# Exploring a minibinder for a head-tail adaptor protein

The target is a head-tail adaptor protein from Thermaceae.

Target sequence: MNNVLARIYTTKQRLDAGFRVDEIGALLLEQPAQLVSPTRPWERAAALEGIFSATLYVQSAEDLTPSDIAVTEDLASGQSRQWRILRHANSGPEWRLELASREVRRGP

Starting binder sequence: MLKLNKSAAHATREELRELAKEAKRILNSDDEELAEFIKMAGGGPNKSREDFLEAVLLVMMFADEEGESDKEHLKLFKRIVRIVDRIVEEQKAQ

In silico complex, binder last:
């Protein structure tokens, strides 16, 4: 069951003091998706320490291999969270994106 | 050892991949070597508890592709928290 609005992005690179850093790039996909909480005990323990993981299931004919960042807006609460996409798996039109939380950016 | 002049929380995917390769050995090494890795991954020796934990846990999550035992990962996580707490306490003692 879809529970978030997902926005899937690439990153773009810039130099910061001589180091390459990633920033949000092009929007690849925006659609309702299913965000699933982690089931592994250590992932739950990490959440108590402030690091969150999740799995995002997205139906897409588009190749999401270039995706690096997901922003999820919970459809029930409106709460948004930004994630790094650490791994991709694809089976037919379904993509499974393994996510970890990035630091929450609040506006200026 | 890879030197990252910033927190792993701000590393590129390429930098995280390189950190993850080094982390596999270091996460199974002695506590002193792990403490030095944690300080480097956090962006320096004078960072907050949250900075250290965020950096190392992101590296662990990025590296976790092989489906290693949940029990071993939980054991490692708890060890990392303990070492981070020691680092922070040592900062306060100075």
């Amino acid at each position: 069951m879809n529970n978030v609005l997902a926005r899937i992005y690439t990153t773009k690179q810039r130099l910061d003091a001589g180091f390459r850093v990633d920033e949000i790039g092009a929007l690849l996909l925006e659609q309702p998706a299913q965000l699933v909480s982690p089931t592994r005990p250590w992932e739950r323990a990490a959440a108590l320490e402030g690091i969150f993981s999740a799995t995002l299931y997205v139906q897409s004919a588009e190749d999401l291999t270039p995706s690096d960042i997901a922003v999820t807006e919970d459809l029930a609460s409106g709460q948004s969270r930004q994630w790094r996409i650490l791994r991709h798996a694809n089976s037919g039109p379904e993509w499974r994106l393994e996510l970890a939380s990035r630091e929450v950016r609040r506006g200026p | 050892m890879l030197k990252l002049n910033k927190s792993a929380a701000h590393a590129t995917r390429e930098e995280l991949r390189e950190l993850a390769k080094e982390a596999k050995r270091i996460l199974n090494s002695d506590d002193e070597e792990l403490a030095e890795f944690i300080k480097m991954a956090g962006g320096g020796p004078n960072k907050s508890r949250e900075d250290f934990l965020e950096a190392v846990l992101l590296v662990m999550m990025f590296a976790d592709e092989e489906g290693e035992s949940d029990k071993e990962h939980l054991k490692l996580f708890k060890r990392i928290v303990r070492i981070v707490d020691r680092i922070v306490e040592e900062q306060k003692a100075q």

All structures and outcomes here are computed predictions, not measurements.

## p.Phe62Ala

The starting binder is the first template, the design to beat. Its Phe62, in helix 3, rests against target Leu86. What happens when alanine replaces the ring?

Result: The predicted effect is neutral, and the template stays. Ala62 makes no lasting target contact, suggesting that the ring contributes little.

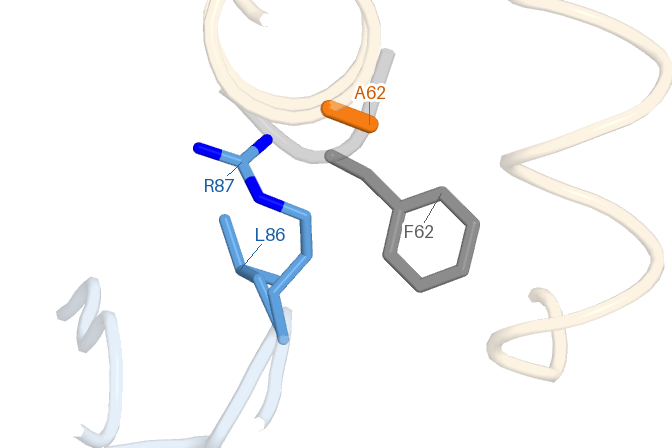
The p.Phe62Ala replacement near target Leu86 and Arg87, with the old side chain gray, the new one orange and target residues blue. Throughout, dashed lines are the polar contacts of just the one model drawn; the description keeps to bonds found in a majority of the models.

## p.Phe77Pro

Binder Phe77, in helix 4, lies against target Ala45, Ala46 and Glu49. How does proline fare here?

Result: This candidate is expected to be a much weaker binder and is discarded. No reliable bound arrangement emerges. Proline removes the aromatic ring and, lacking a backbone amide hydrogen, probably disrupts the helix.

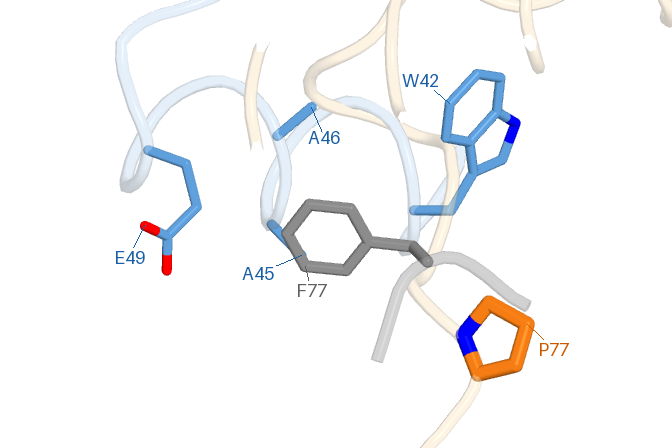
The p.Phe77Pro candidate overlaid on the template's pose, beside target Trp42, Ala45, Ala46 and Glu49.

## p.Glu50Leu

Binder Glu50, in helix 3, has no consistent partner on the target. What does leucine do in its place?

Result: The modelled interface improves, and this candidate becomes the template. Leu50 meets target Gly50, Ile51 and Arg102, while binder Arg13 gains contact with target Leu86. Leucine probably covers nonpolar surface that suits a charged glutamate poorly.

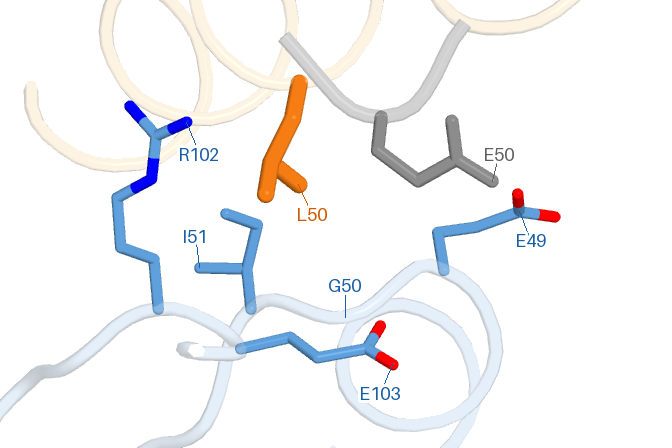
The p.Glu50Leu replacement beside target Gly50, Ile51 and Arg102.

## p.Leu53Glu

In helix 3, binder Leu53 only grazes target Glu49 and Ile51. What follows if it becomes glutamate?

Result: The replacement is predicted to destabilize the complex greatly and is dropped. Glu53 touches target Ile51, but the binder shifts, losing hydrogen bonds to target Arg84 and Ile85 despite gaining other contacts. A charge may be costly beside nonpolar Ile51, especially with acidic Glu49 nearby.

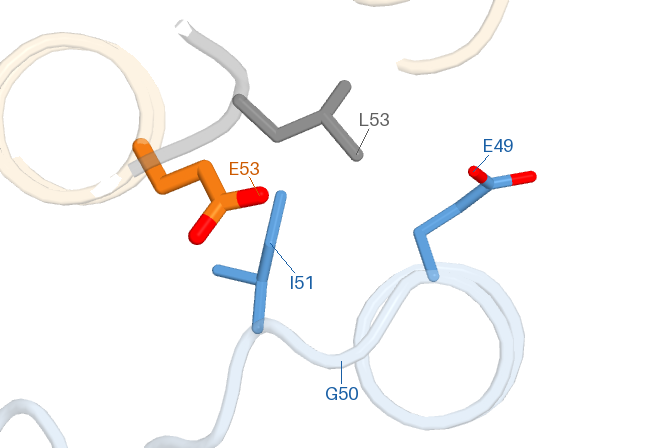
The p.Leu53Glu replacement with target Glu49, Gly50 and Ile51.

## p.Phe77Arg

The ring of binder Phe77 covers Ala45, Ala46 and Glu49 on a target helix. How does positively charged arginine compare?

Result: The predicted effect is strongly negative, so phenylalanine stays. Arg77 forms a salt bridge with target Glu49 and touches Ala45 and Leu48, but the binder moves and loses its backbone hydrogen bonds to target Arg84. A charge pair apparently cannot substitute for a ring lying over small nonpolar residues.

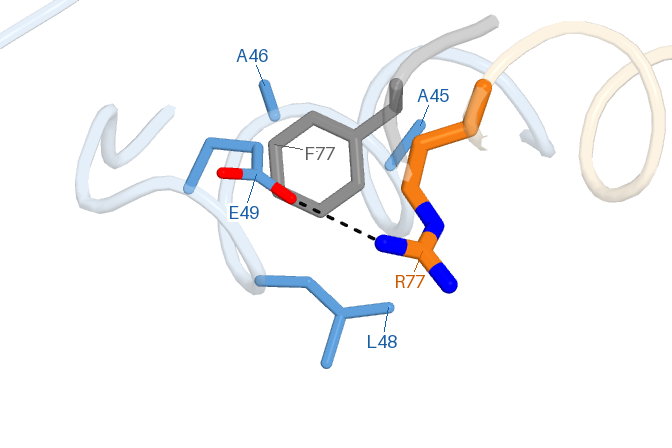
The p.Phe77Arg replacement beside target Ala45, Ala46, Leu48 and Glu49.

## p.Met61Phe and p.Phe62Tyr

In helix 3, binder Met61 touches target Trp42, Ser53 and Leu86, and its backbone hydrogen-bonds to Arg87. Neighbouring Phe62 also meets target Leu86. What if they become phenylalanine and tyrosine, respectively?

Result: Predicted binding is about the same, and neither replacement is kept. Phe61 retains methionine's packing partners and adds target Arg87 and Glu98, while Tyr62 leans on Arg87. Binder Arg13 loses hydrogen bonds to the target backbone, possibly offsetting these gains.

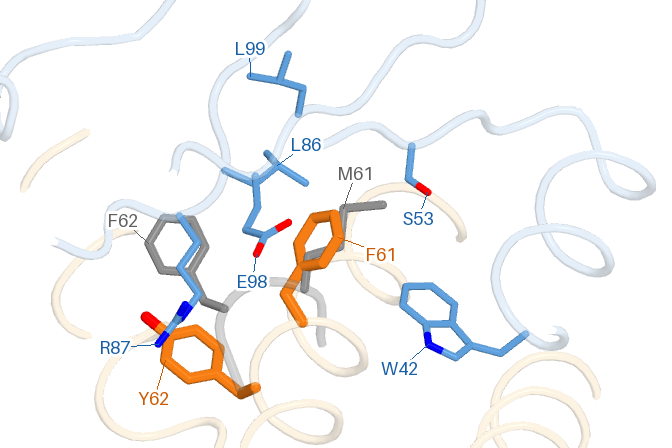
The p.Met61Phe and p.Phe62Tyr replacements near target Trp42, Leu86 and Arg87, with the old binder overlaid on the new pose.

## p.Ala11Gly and p.Leu74Gln

Binder Ala11, in a loop, hydrogen-bonds through its backbone to target Arg84. Binder Leu74, in helix 4, sits against target Pro41 and Trp42. What comes of glycine in the loop and glutamine in the helix?

Result: The modelled interface deteriorates, and the template stands. The binder shifts, Gly11 has no stable contact, and Gln74 keeps only target Pro41. A more flexible loop or poorer nonpolar packing could be responsible, but this pair cannot separate them.

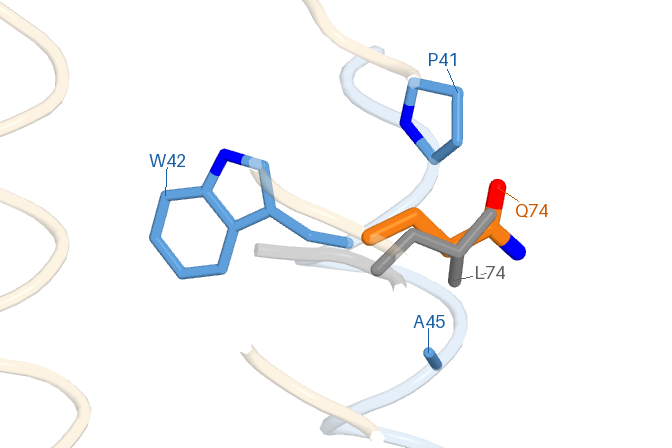
The p.Leu74Gln replacement near target Pro41, Trp42 and Ala45.

## p.Leu53Tyr and p.Glu65Ala

Both binder positions lie in helix 3, where Leu53 brushes target Glu49 and Ile51, and Glu65 just reaches target Arg87. What happens when the first grows to tyrosine and the second shrinks to alanine?

Result: A far weaker binder is expected, and both replacements are dropped. The candidate cannot be placed reliably on the target. Tyrosine may crowd position 53, although neither replacement is tested alone.

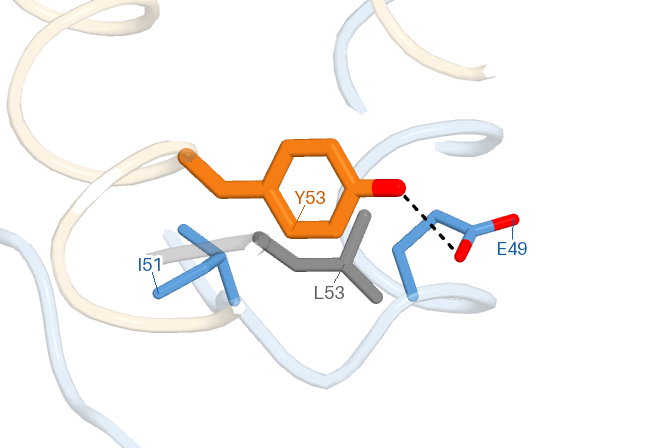
The p.Leu53Tyr replacement with target Glu49 and Ile51.

## p.Glu54Tyr and p.Leu57Phe

Binder Glu54 and Leu57, a turn apart in helix 3, both touch target Ile51. Glu54 also lies against target Arg102 and forms a salt bridge with it. How do two aromatic rings fare here?

Result: The pair is predicted to stabilize the complex and enters the template. Tyr54 contacts target Ile51, Ser101 and Arg102, while Phe57 spans target Trp42, Ala46, Ile51 and Ser53. Broader packing plausibly outweighs the lost salt bridge, though neither ring can be credited individually.

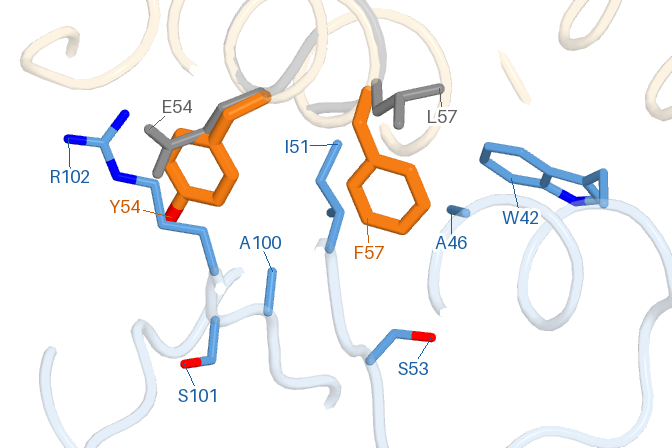
The p.Glu54Tyr and p.Leu57Phe replacements among target Trp42, Ala46, Ile51, Ser53, Ser101 and Arg102.

## p.Leu53Arg

Binder Leu53 now rests against target Glu49. What does arginine, opposite in charge to that glutamate, bring?

Result: The modelled interface deteriorates sharply, so leucine remains. Arg53 touches target Ile51 and forms a salt bridge with Glu49, but binder Arg49 loses its own bridge to that glutamate, and binder Leu50 loses target Ile51. The long, charged side chain seems to displace existing interactions.

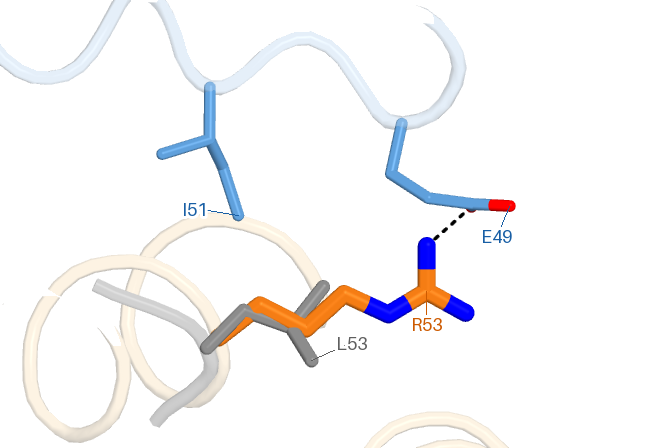
The p.Leu53Arg replacement beside target Glu49 and Ile51.

## p.Glu68Met

Binder Glu68 sits in a loop without persistent target contact. Does changing it to methionine matter?

Result: The predicted effect is positive, making this candidate the template. Met68 has no persistent contact either. Elsewhere, binder Leu50, Leu53 and Phe57 gain target Glu103, Ile51 and Glu43, respectively, while losses include the salt bridge from binder Asp70 to target Arg40. The contacts offer no clear explanation, and the effect may be indirect.

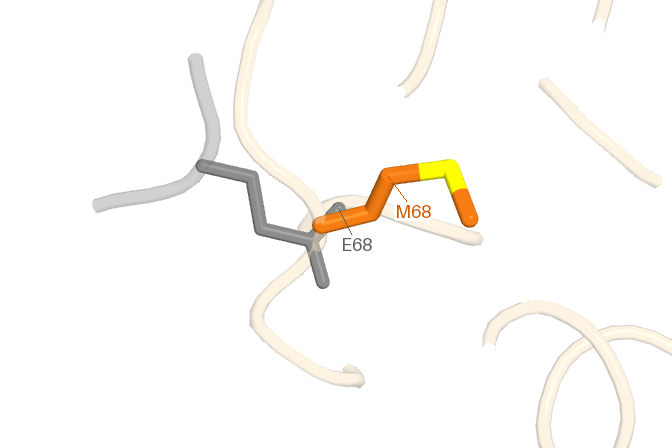
The p.Glu68Met replacement, with no target residue close enough to draw.

## p.Leu50Phe

Binder Leu50 now touches target Ile51, Arg102 and Glu103. How does a larger nonpolar side chain compare?

Result: This candidate is expected to be a weaker binder and is set aside. Phe50 keeps only target Ile51, suggesting that branched leucine fits this surface better than a flat, rigid ring.

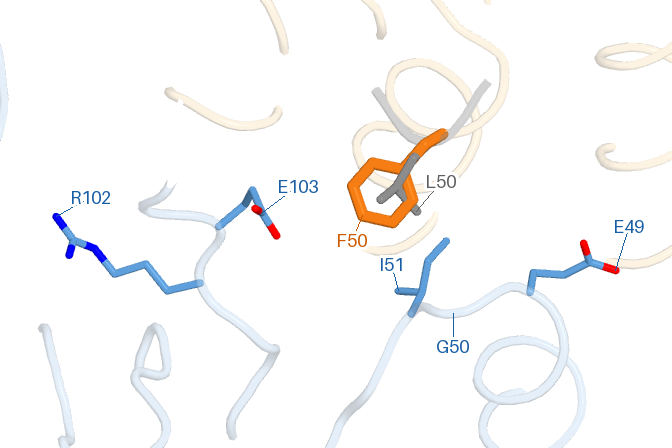
The p.Leu50Phe replacement near target Ile51, Arg102 and Glu103.

## p.Arg13Tyr

From helix 1, binder Arg13 forms a salt bridge with target Asp68 and hydrogen-bonds to the backbone of target Ser67 and Ile85. What changes with tyrosine?

Result: The predicted effect is strongly negative, and arginine is retained. Tyr13 lies against target Asp68 and hydrogen-bonds to its backbone and that of Ile85. The salt bridge disappears, as does the hydrogen bond from binder His73 to target Trp42. The positive charge probably matters here.

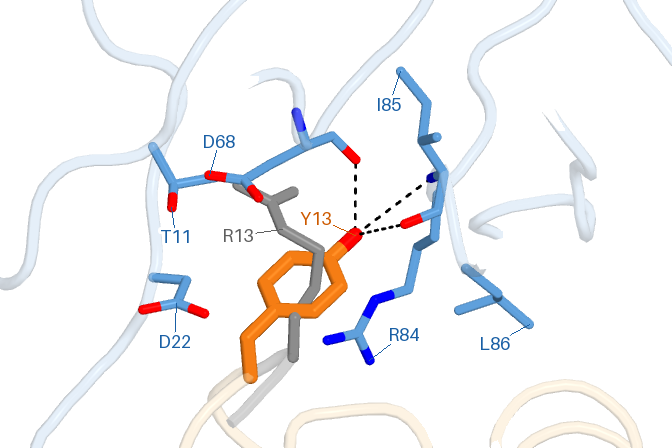
The p.Arg13Tyr replacement near target Asp68 and Ile85, with the old binder overlaid on the new pose.

## p.Leu58Tyr

Binder Leu58, in helix 3, meets Leu86 on a target strand. What happens with tyrosine there?

Result: The replacement is predicted to destabilize the complex and is not kept. Tyr58 reaches target Arg84 and Ala100 as well as Leu86, so the contacts alone do not explain the outcome. Its bulk or polar hydroxyl may be hard to accommodate.

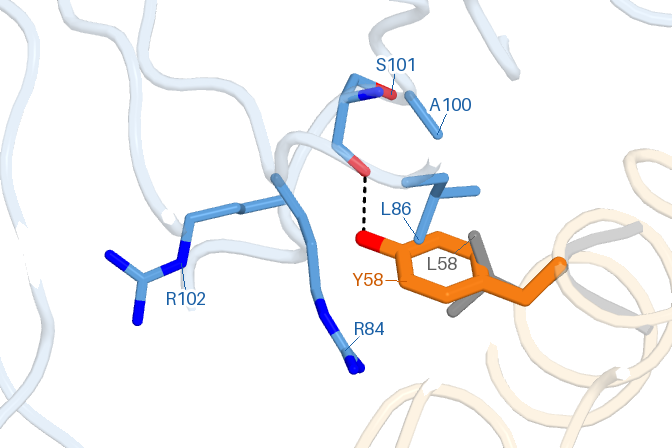
The p.Leu58Tyr replacement beside target Arg84, Leu86 and Ala100.

## p.Ala8Ser and p.Val81Ser

Binder Ala8, in a loop, skims target Arg84, while binder Val81, in helix 4, rests on target Glu49. What if both become serine?

Result: The modelled interface deteriorates, leaving the template unchanged. Ser8 still skims Arg84, Ser81 loses its contact, and interactions around target Arg102 rearrange. Losing valine's packing is a plausible cause, but it is not isolated.

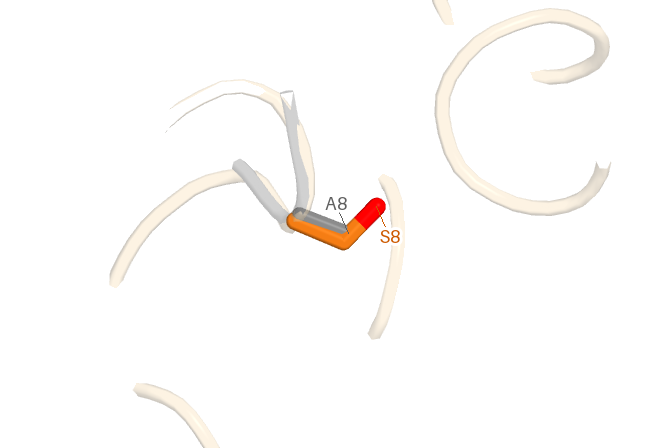
The p.Ala8Ser replacement, with no target residue near enough to show.

## p.Met61Lys

Binder Met61 now lies against target Trp42 and Leu86, its backbone hydrogen-bonded to Arg87. How does lysine fare?

Result: Predicted binding is essentially unchanged, and methionine stays. Lys61 preserves those contacts and adds salt bridges to target Glu43 and Glu98, but also approaches target Arg40 and Arg87. Attraction and repulsion may roughly cancel.

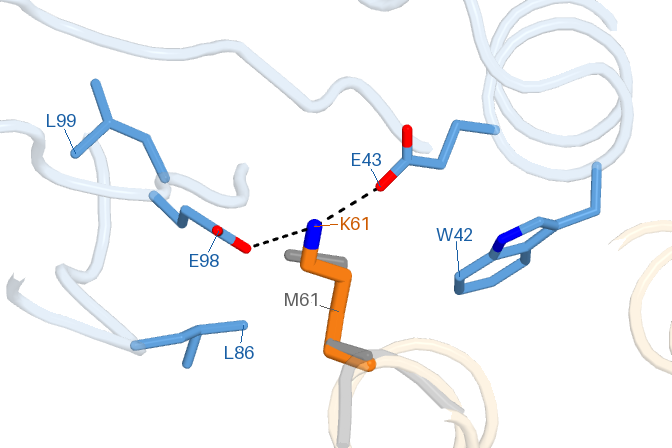
The p.Met61Lys replacement among target Trp42, Glu43, Leu86 and Glu98.

## What this target wants from a binder

The best design carries p.Glu50Leu, p.Glu54Tyr, p.Leu57Phe and p.Glu68Met. It is expected to be a much stronger binder than the starting design, and its interface is modelled with confidence.

Final binder sequence: MLKLNKSAAHATREELRELAKEAKRILNSDDEELAEFIKMAGGGPNKSRLDFLYAVFLVMMFADEEGMSDKEHLKLFKRIVRIVDRIVEEQKAQ

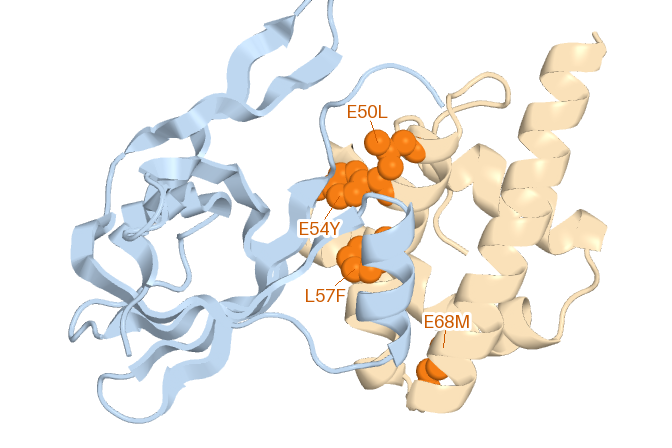
The whole final complex, with the target pale blue, the binder pale orange and side chains that differ from the start as orange spheres.

The predictions favor a closely fitted, largely nonpolar face on binder helix 3, covering target Trp42, Ile51, Leu86 and Arg102. That means leucine at positions 50, 53 and 58, with Tyr54 and Phe57 together. On helix 4, they favor aromatic Phe77 over target Ala45 and Ala46, and probably nonpolar Leu74 and Val81.

Polar contacts surround this face: binder Arg13 pairs with target Asp68, binder Arg49 with target Glu49, and the backbone of binder Ala9 and Ala11 with target Arg84. Binder positions 61 and 62 tolerate the replacements tried, while methionine is favored over glutamate at 68 for unclear reasons.

The predictions argue against either charge at binder position 53, proline or arginine at 77, tyrosine at 13, and the larger rings tried at 50 and 58. A new salt bridge or extra contact should always be weighed against the interactions it displaces.